Mutating a minibinder against Encephalitozoon ECU08_0985

Target, ECU08_0985 (possibly one domain of the protein): MHLHTKPRCGKISTDKAAMVCDRCSGKCYICTLDAGTSPTRVYICTSCFHSTYKDRCIVCGLKDPRNTAHCCRECRLLQKNHDRCPVVIQ

Starting binder, 93 residues: PLSPADRQVQLDQVRITRYVIRNAEDRELIRRFLRNFREINAFRFMRRVLRRLERVAERIFGNPGLSEQEALERVEEEADEILDEAIAELEAQ

Here is the predicted structure of the unmutated complex.
């Protein structure tokens, strides 16, 4: 019903992968625990890709991330609107 | 002073922290999240905020007088106060 959907930027995600640094690699971008064996890839909108997160880890903020971001199964099941950019905006 | 990008990333980190605390199913998820997120965090300010939250969680979850539901609600209430202060501090820069 009322899902506790992560507040998101609301724009449509594109084919641009969200990135994370080596320390955050393999972790769920939401809960920061091990993403597990069936994680889902995470994509961001054009706006976030060209602005705040163009060269930053979407988890910890470190510059020059080299790994793709993932979401664990549990957090994915809590999310709705999977086609929306995952960057949190209040 | 922070760059606008560093400030925005930290604001986003505060918001995801609030989201996790409000939506966690049990105390262990909250404890592991706060510790892990503090350990990986690149920002000294955020590490300080997350340690304050760890101390709140340790105190409340260690209180045998609270039920699981009462403890989760109490942590959420106190975390919201700390996170509101963090937002105000970030926006004041």
């Amino acid at each position: 019903m009322h899902l506790h959907t992560k507040p998101r930027c609301g724009k449509i995600s594109t084919d641009k992968a969200a990135m994370v640094c080596d320390r955050c690699s393999g972790k769920c971008y939401i809960c920061t625990l091990d993403a597990g064996t069936s994680p889902t890839r995470v994509y961001i909108c054009t706006s976030c890709f060209h602005s705040t997160y163009k060269d930053r880890c979407i988890v910890c903020g470190l510059k020059d991330p080299r790994n793709t971001a993932h979401c664990c199964r549990e957090c994915r099941l809590l999310q709705k609107n999977h086609d929306r950019c995952p960057v949190v905006i209040q | 002073p922070l760059s606008p990008a560093d400030r925005q990333v930290q604001l986003d980190q505060v918001r995801i922290t609030r989201y996790v605390i409000r939506n966690a199913e049990d105390r262990e998820l909250i404890r592991r999240f706060l510790r892990n997120f503090r350990e990986i965090n690149a920002f000294r300010f955020m590490r300080r905020v997350l340690r304050r939250l760890e101390r709140v969680a340790e105190r409340i979850f260690g209180n045998p007088g609270l039920s699981e539901q009462e403890a989760l609600e109490r942590v959420e209430e106190e975390a919201d106060e700390i996170l509101d202060e963090a937002i105000a501090e970030l926006e004041a820069q």

The site is mostly loops. The binder's first helix runs past target Thr52, Tyr53, Arg56 and Ile30, while its second lies against target Cys31, Thr32 and Leu33 and reaches the helical Arg23 and Cys24. All structures and binding effects here are computed, not measured. Mutations always refer to the binder, and each mutant is compared with the working design, the best so far.

1. Q: What do Q13L and Y19F in helix 1 do together with I40V in helix 2? A: They are predicted to weaken binding, and the mutant has no reliable pose. Gln13 hydrogen-bonds to the backbone of target Val59 and Cys60, which leucine's side chain cannot do. The other mutations trim groups near target Ile30 and Cys24, so any of the three could be responsible.

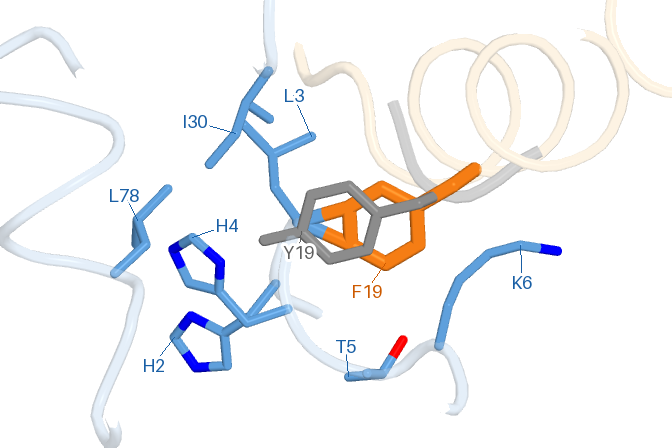
Y19F, with the old side chain gray, the new one orange, and target residues including Thr5 and Ile30 blue. In every panel, a dashed line is a polar contact in that particular model; the description keeps to bonds found in a majority of the models.

2. Q: How does D12Q in helix 1 fare with N36D in helix 2? A: Weaker binding is predicted, with an uncertain placement. Asp12 hydrogen-bonds to target Tyr53, while Asn36 only grazes target Thr32 and Leu33. Disturbing that bond is a plausible cause, though the mutations are not separated.

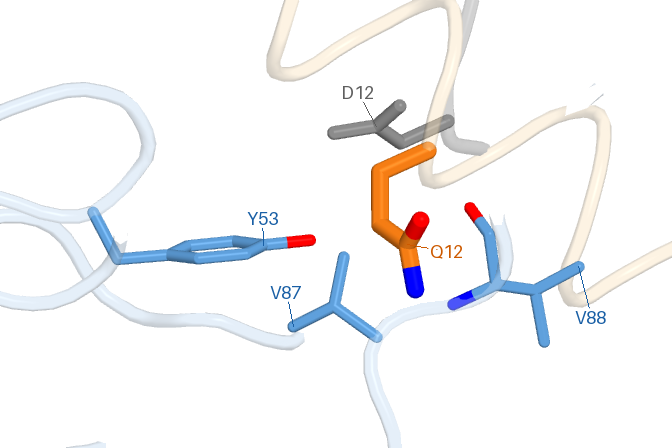
D12Q with target Tyr53, Val87 and Val88.

3. Q: What does V9I do in helix 1? A: It is predicted to strengthen binding and joins the working design. Valine rests against target Tyr53, and isoleucine reaches target Arg56 as well. The extra carbon probably fills space between those side chains.

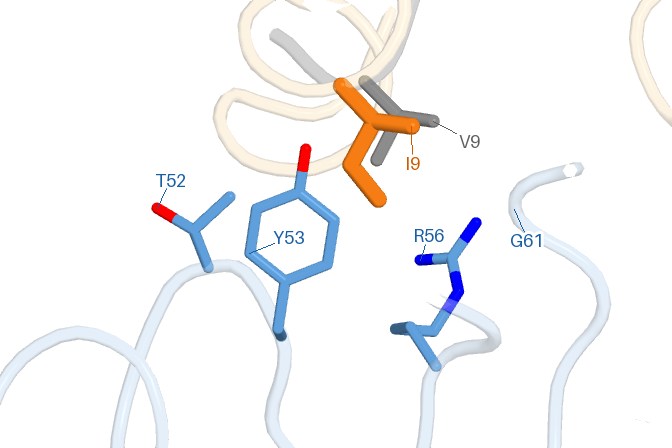
V9I with target Thr52, Tyr53 and Arg56.

4. Q: What follows from Y19R, farther along helix 1? A: The mutation is predicted to weaken binding. In the working design, Tyr19 lies against target Leu3 and Ile30, whereas arginine finds no lasting partner. These nonpolar neighbors seem to suit a ring better than a flexible, charged chain.

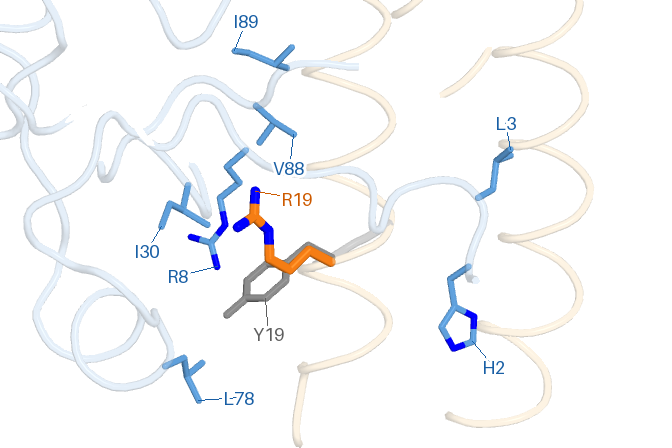
Y19R with target Leu3, Arg8 and Ile30.

5. Q: What if I9V is paired with F43I, in the loop after helix 2? A: Predicted binding weakens sharply, and no dependable pose emerges. The pair undoes the gain at position 9 and removes the ring covering target Gly61. Since the starting binder docks with Val9, losing Phe43 probably contributes.

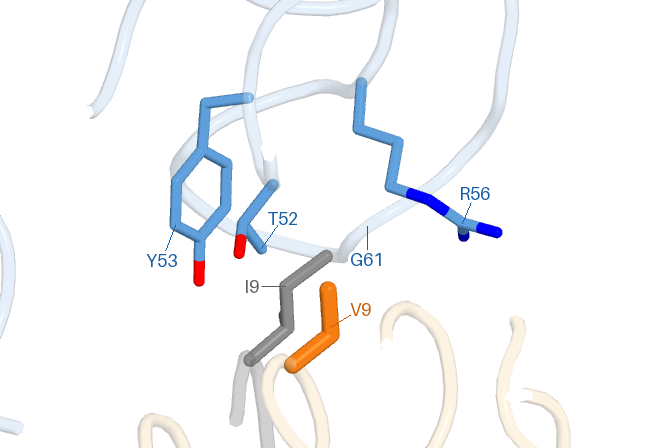
I9V with target Tyr53, Arg56 and Gly61.

6. Q: How does I16V in helix 1 combine with E39Q and I40K in helix 2? A: The three are predicted to weaken binding greatly, leaving the pose unresolved. Ile16 contacts target Ile30, Ile40 contacts target Cys24 and Thr32, and Glu39 skims target Arg23. Reduced packing or added positive charge near that arginine could each be costly.

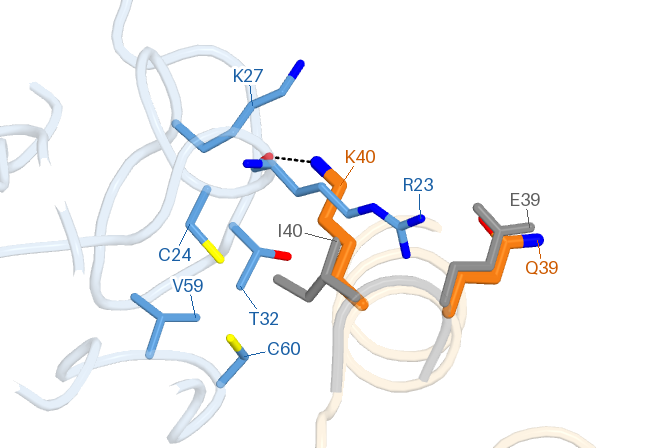
I40K and E39Q with target Arg23, Cys24, Lys27 and Thr32.

7. Q: What is the effect of N23H in helix 1? A: Predicted binding is essentially unchanged, and the working design keeps Asn23. Both side chains just brush target Met1, suggesting that this position contributes little.

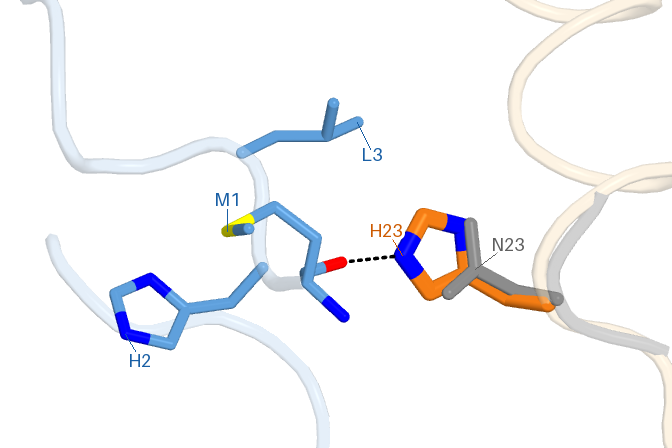
N23H with target Met1, His2 and Leu3.

8. Q: What happens with the loop mutation F43R? A: It is predicted to weaken binding. The ring against target Gly61 gives way to a positive charge near target Arg56, where repulsion is likely. Binder Ala42 also loses its backbone hydrogen bond to target Cys60. A new bond from binder Asn36 to the backbone of target Thr32 apparently does not compensate.

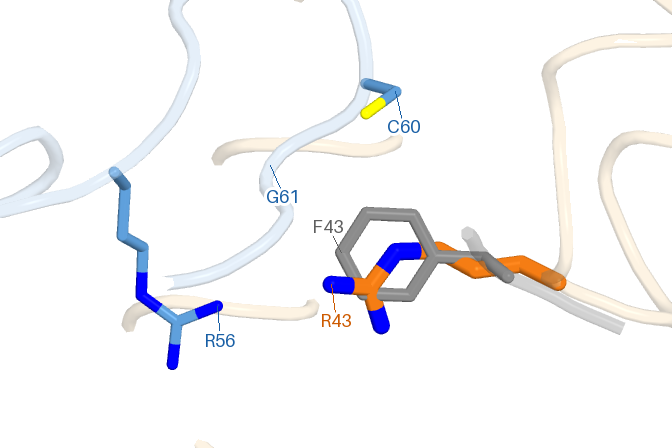
F43R with target Arg56, Cys60 and Gly61.

9. Q: What does F33L do in helix 2? A: Binding is predicted to weaken. Leucine keeps the contact with target Cys31 but trades target Thr32 for Leu3, and binder Phe37 loses touch with target Val59. The broader ring may help seat this helix against the target's loops.

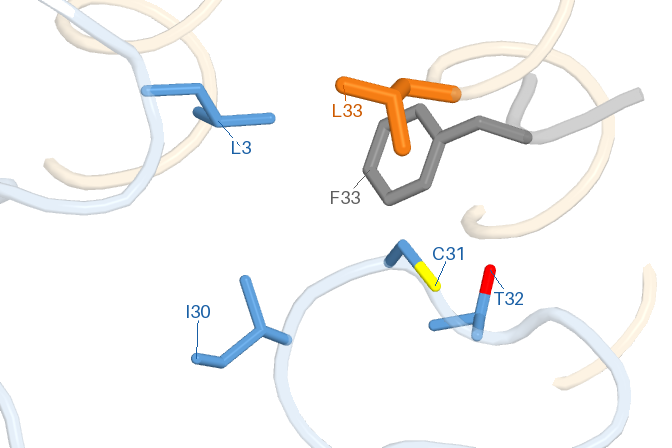
F33L with target Leu3, Cys31 and Thr32.

10. Q: How does I9T fare in helix 1? A: This mutation is predicted to weaken binding severely, and the mutant cannot be placed reliably. Threonine is branched like isoleucine but smaller and polar, so it probably cannot replace the hydrophobic contact with target Tyr53 and Arg56.

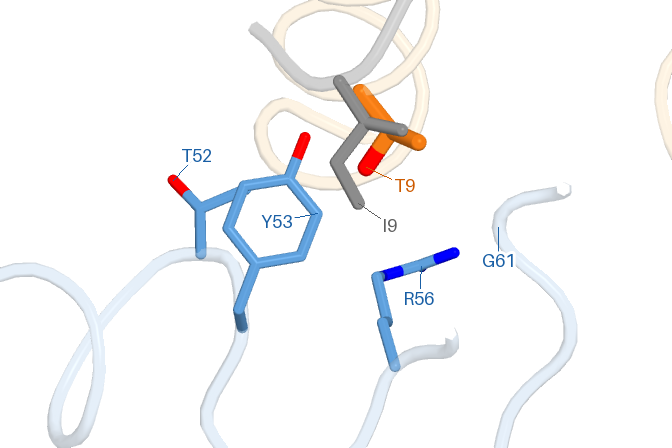
I9T with target Thr52, Tyr53 and Arg56.

11. Q: What comes of I16E in helix 1 with F37W and E39D in helix 2? A: Much weaker binding is predicted, without a trustworthy pose. Glu16 would bring negative charge beside target Ile30, and Trp37 might crowd the spot where phenylalanine meets target Thr32 and Val59. Asp39 shortens a marginal contact with target Arg23. Their separate effects are unknown.

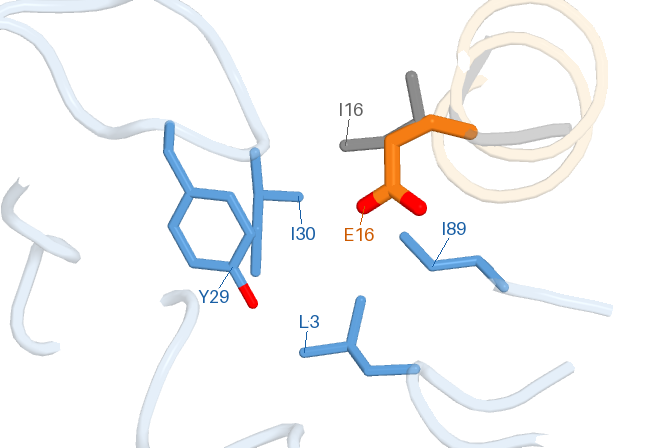
I16E, laid onto the earlier design's pose, with target Tyr29, Ile30 and Ile89.

12. Q: What about D6Q, early in helix 1? A: The change is predicted to weaken binding. Asp6 forms a salt bridge with target Arg56, which neutral glutamine hardly reaches. The charge pairing appears to matter.

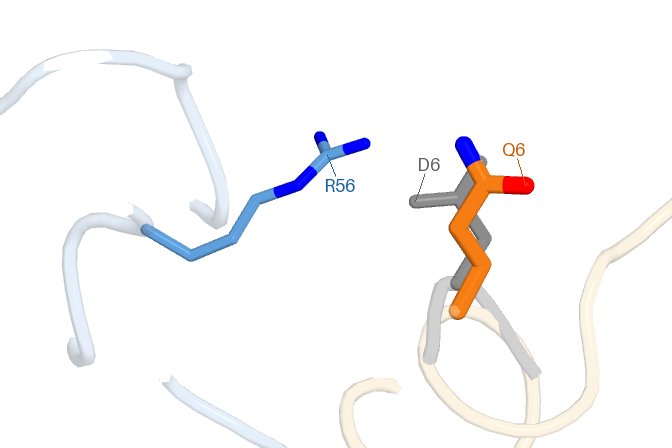
D6Q with target Arg56.

13. Q: What do I16R in helix 1 and L29F in helix 2 do together? A: They are predicted to strengthen binding greatly, and both enter the working design. Arg16 retains the contact with target Ile30, adds target Ile89 and hydrogen-bonds to the backbone of target Ile58. Arginine can lay its carbon chain along nonpolar groups while its tip bonds to a carbonyl. Phe29 keeps target Leu33 and adds Cys31, so either mutation or both may supply the gain.

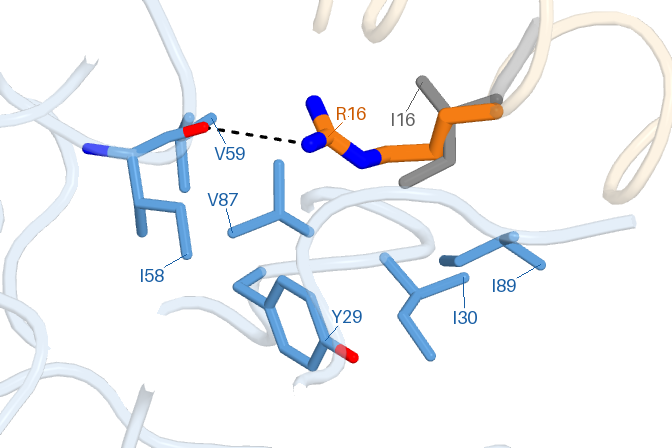
I16R with target Tyr29, Ile30, Ile58 and Ile89.

14. Q: How do F33Y and I40M in helix 2 fare with N41V in the loop? A: Predicted binding strengthens, and all three are carried forward. Tyr33 meets target Cys31 and Thr32, where phenylalanine in the preceding design meets only Cys31. Met40 adds target Lys27 to Cys24 and Thr32, while Val41, like asparagine, scarcely contacts target Cys60. Binder Arg16 also gains target Tyr29. Broader packing may explain the result, but no mutation is isolated.

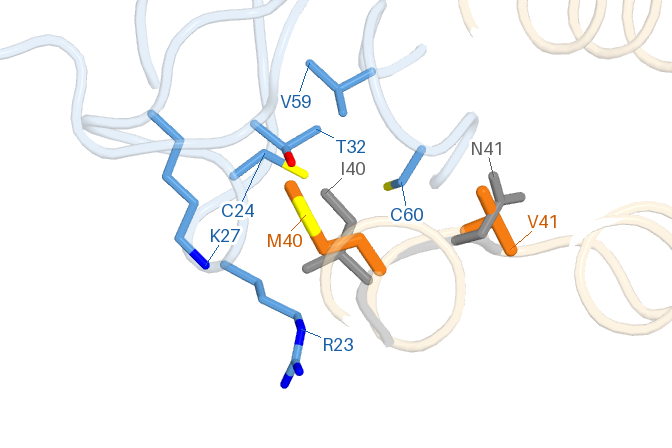
I40M and N41V with target Cys24, Lys27, Thr32 and Cys60.

15. Q: What results from D6T in helix 1 plus F43I in the loop? A: A large weakening of binding is predicted. Thr6 cannot keep the salt bridge to target Arg56, and Ile43 leaves target Gly61, only grazing Cys60. Binder Ala42 loses its backbone bond to target Cys60, binder Tyr33 loses target Thr32, and binder Arg47 comes near the like-charged target Arg23. Both mutations plausibly contribute, given the earlier single mutants at these positions.

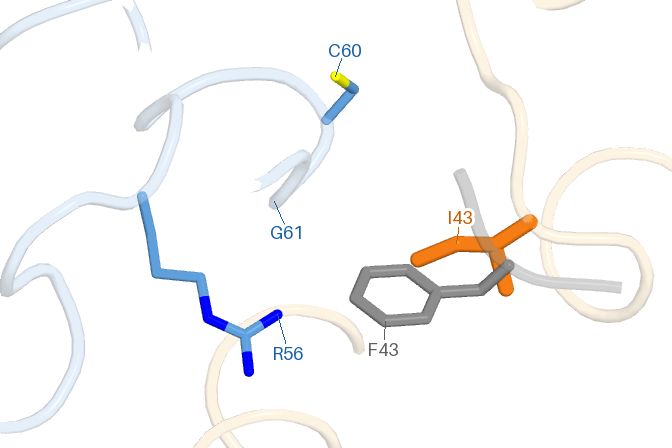
F43I with target Arg56, Cys60 and Gly61.

16. Q: What if F29M and M40F are made together in helix 2? A: The swap is predicted to weaken binding. Met29 makes no stable contact where the ring covers target Cys31 and Leu33. Phe40 keeps target Lys27 and Thr32 but exchanges Cys24 for Arg23, and binder Tyr19 loses target Gln90. The lost packing at 29 is a likely, though unisolated, cause.

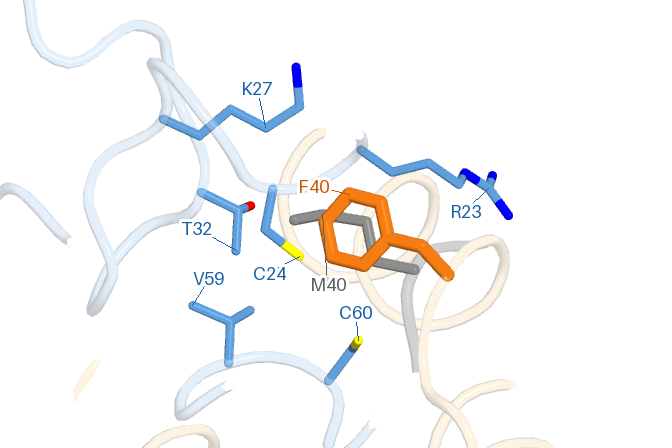
M40F with target Arg23, Cys24, Lys27 and Thr32.

17. Q: What does I9L do in helix 1? A: It is predicted to weaken binding. Leucine keeps target Tyr53 and Arg56 and even adds Thr52, although binder Tyr19 loses target Gln90. The local contacts do not explain the decline; isoleucine's branching may simply fit better.

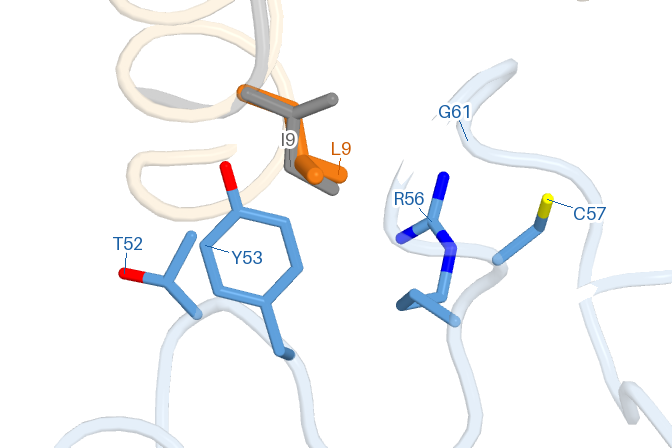
I9L with target Thr52, Tyr53 and Arg56.

The best design overall is mutant 14, carrying V9I, I16R, L29F, F33Y, I40M and N41V. Its interface is confidently modelled, and it is predicted to bind far more strongly than the starting binder.

Final binder: PLSPADRQIQLDQVRRTRYVIRNAEDREFIRRYLRNFREMVAFRFMRRVLRRLERVAERIFGNPGLSEQEALERVEEEADEILDEAIAELEAQ

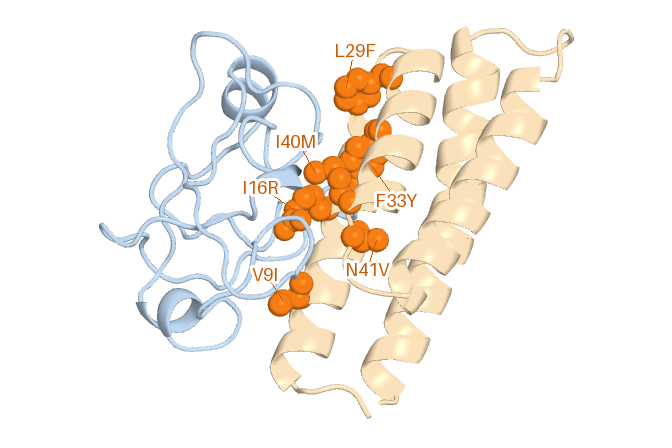
The final complex, with the target pale blue, the binder pale orange and the side chains that differ from the start as orange spheres.

What does this target want? On binder helix 1, the predictions favor an acid at 6 for target Arg56, isoleucine at 9 against target Tyr53 and Arg56, and tyrosine at 19 beside target Ile30. The best design also hydrogen-bonds through Asp12 to target Tyr53 and through Gln13 and Arg16 to the backbone of target residues 58 to 60, though these positions change only in combinations.

On helix 2, they favor a ring at 33 against target Cys31 and Thr32. With less certainty, they favor phenylalanine at 29 and 37 and methionine at 40, spreading hydrophobic contact across target Leu33, Val59 and Cys24. In the following loop, Phe43 against target Gly61 accompanies the backbone bond from binder Ala42 to target Cys60.

The predictions argue against neutralizing binder position 6, making 9 smaller or polar, replacing the rings at 19, 33 or 43 with the nonaromatic side chains tried, and putting positive charge beside target Arg56.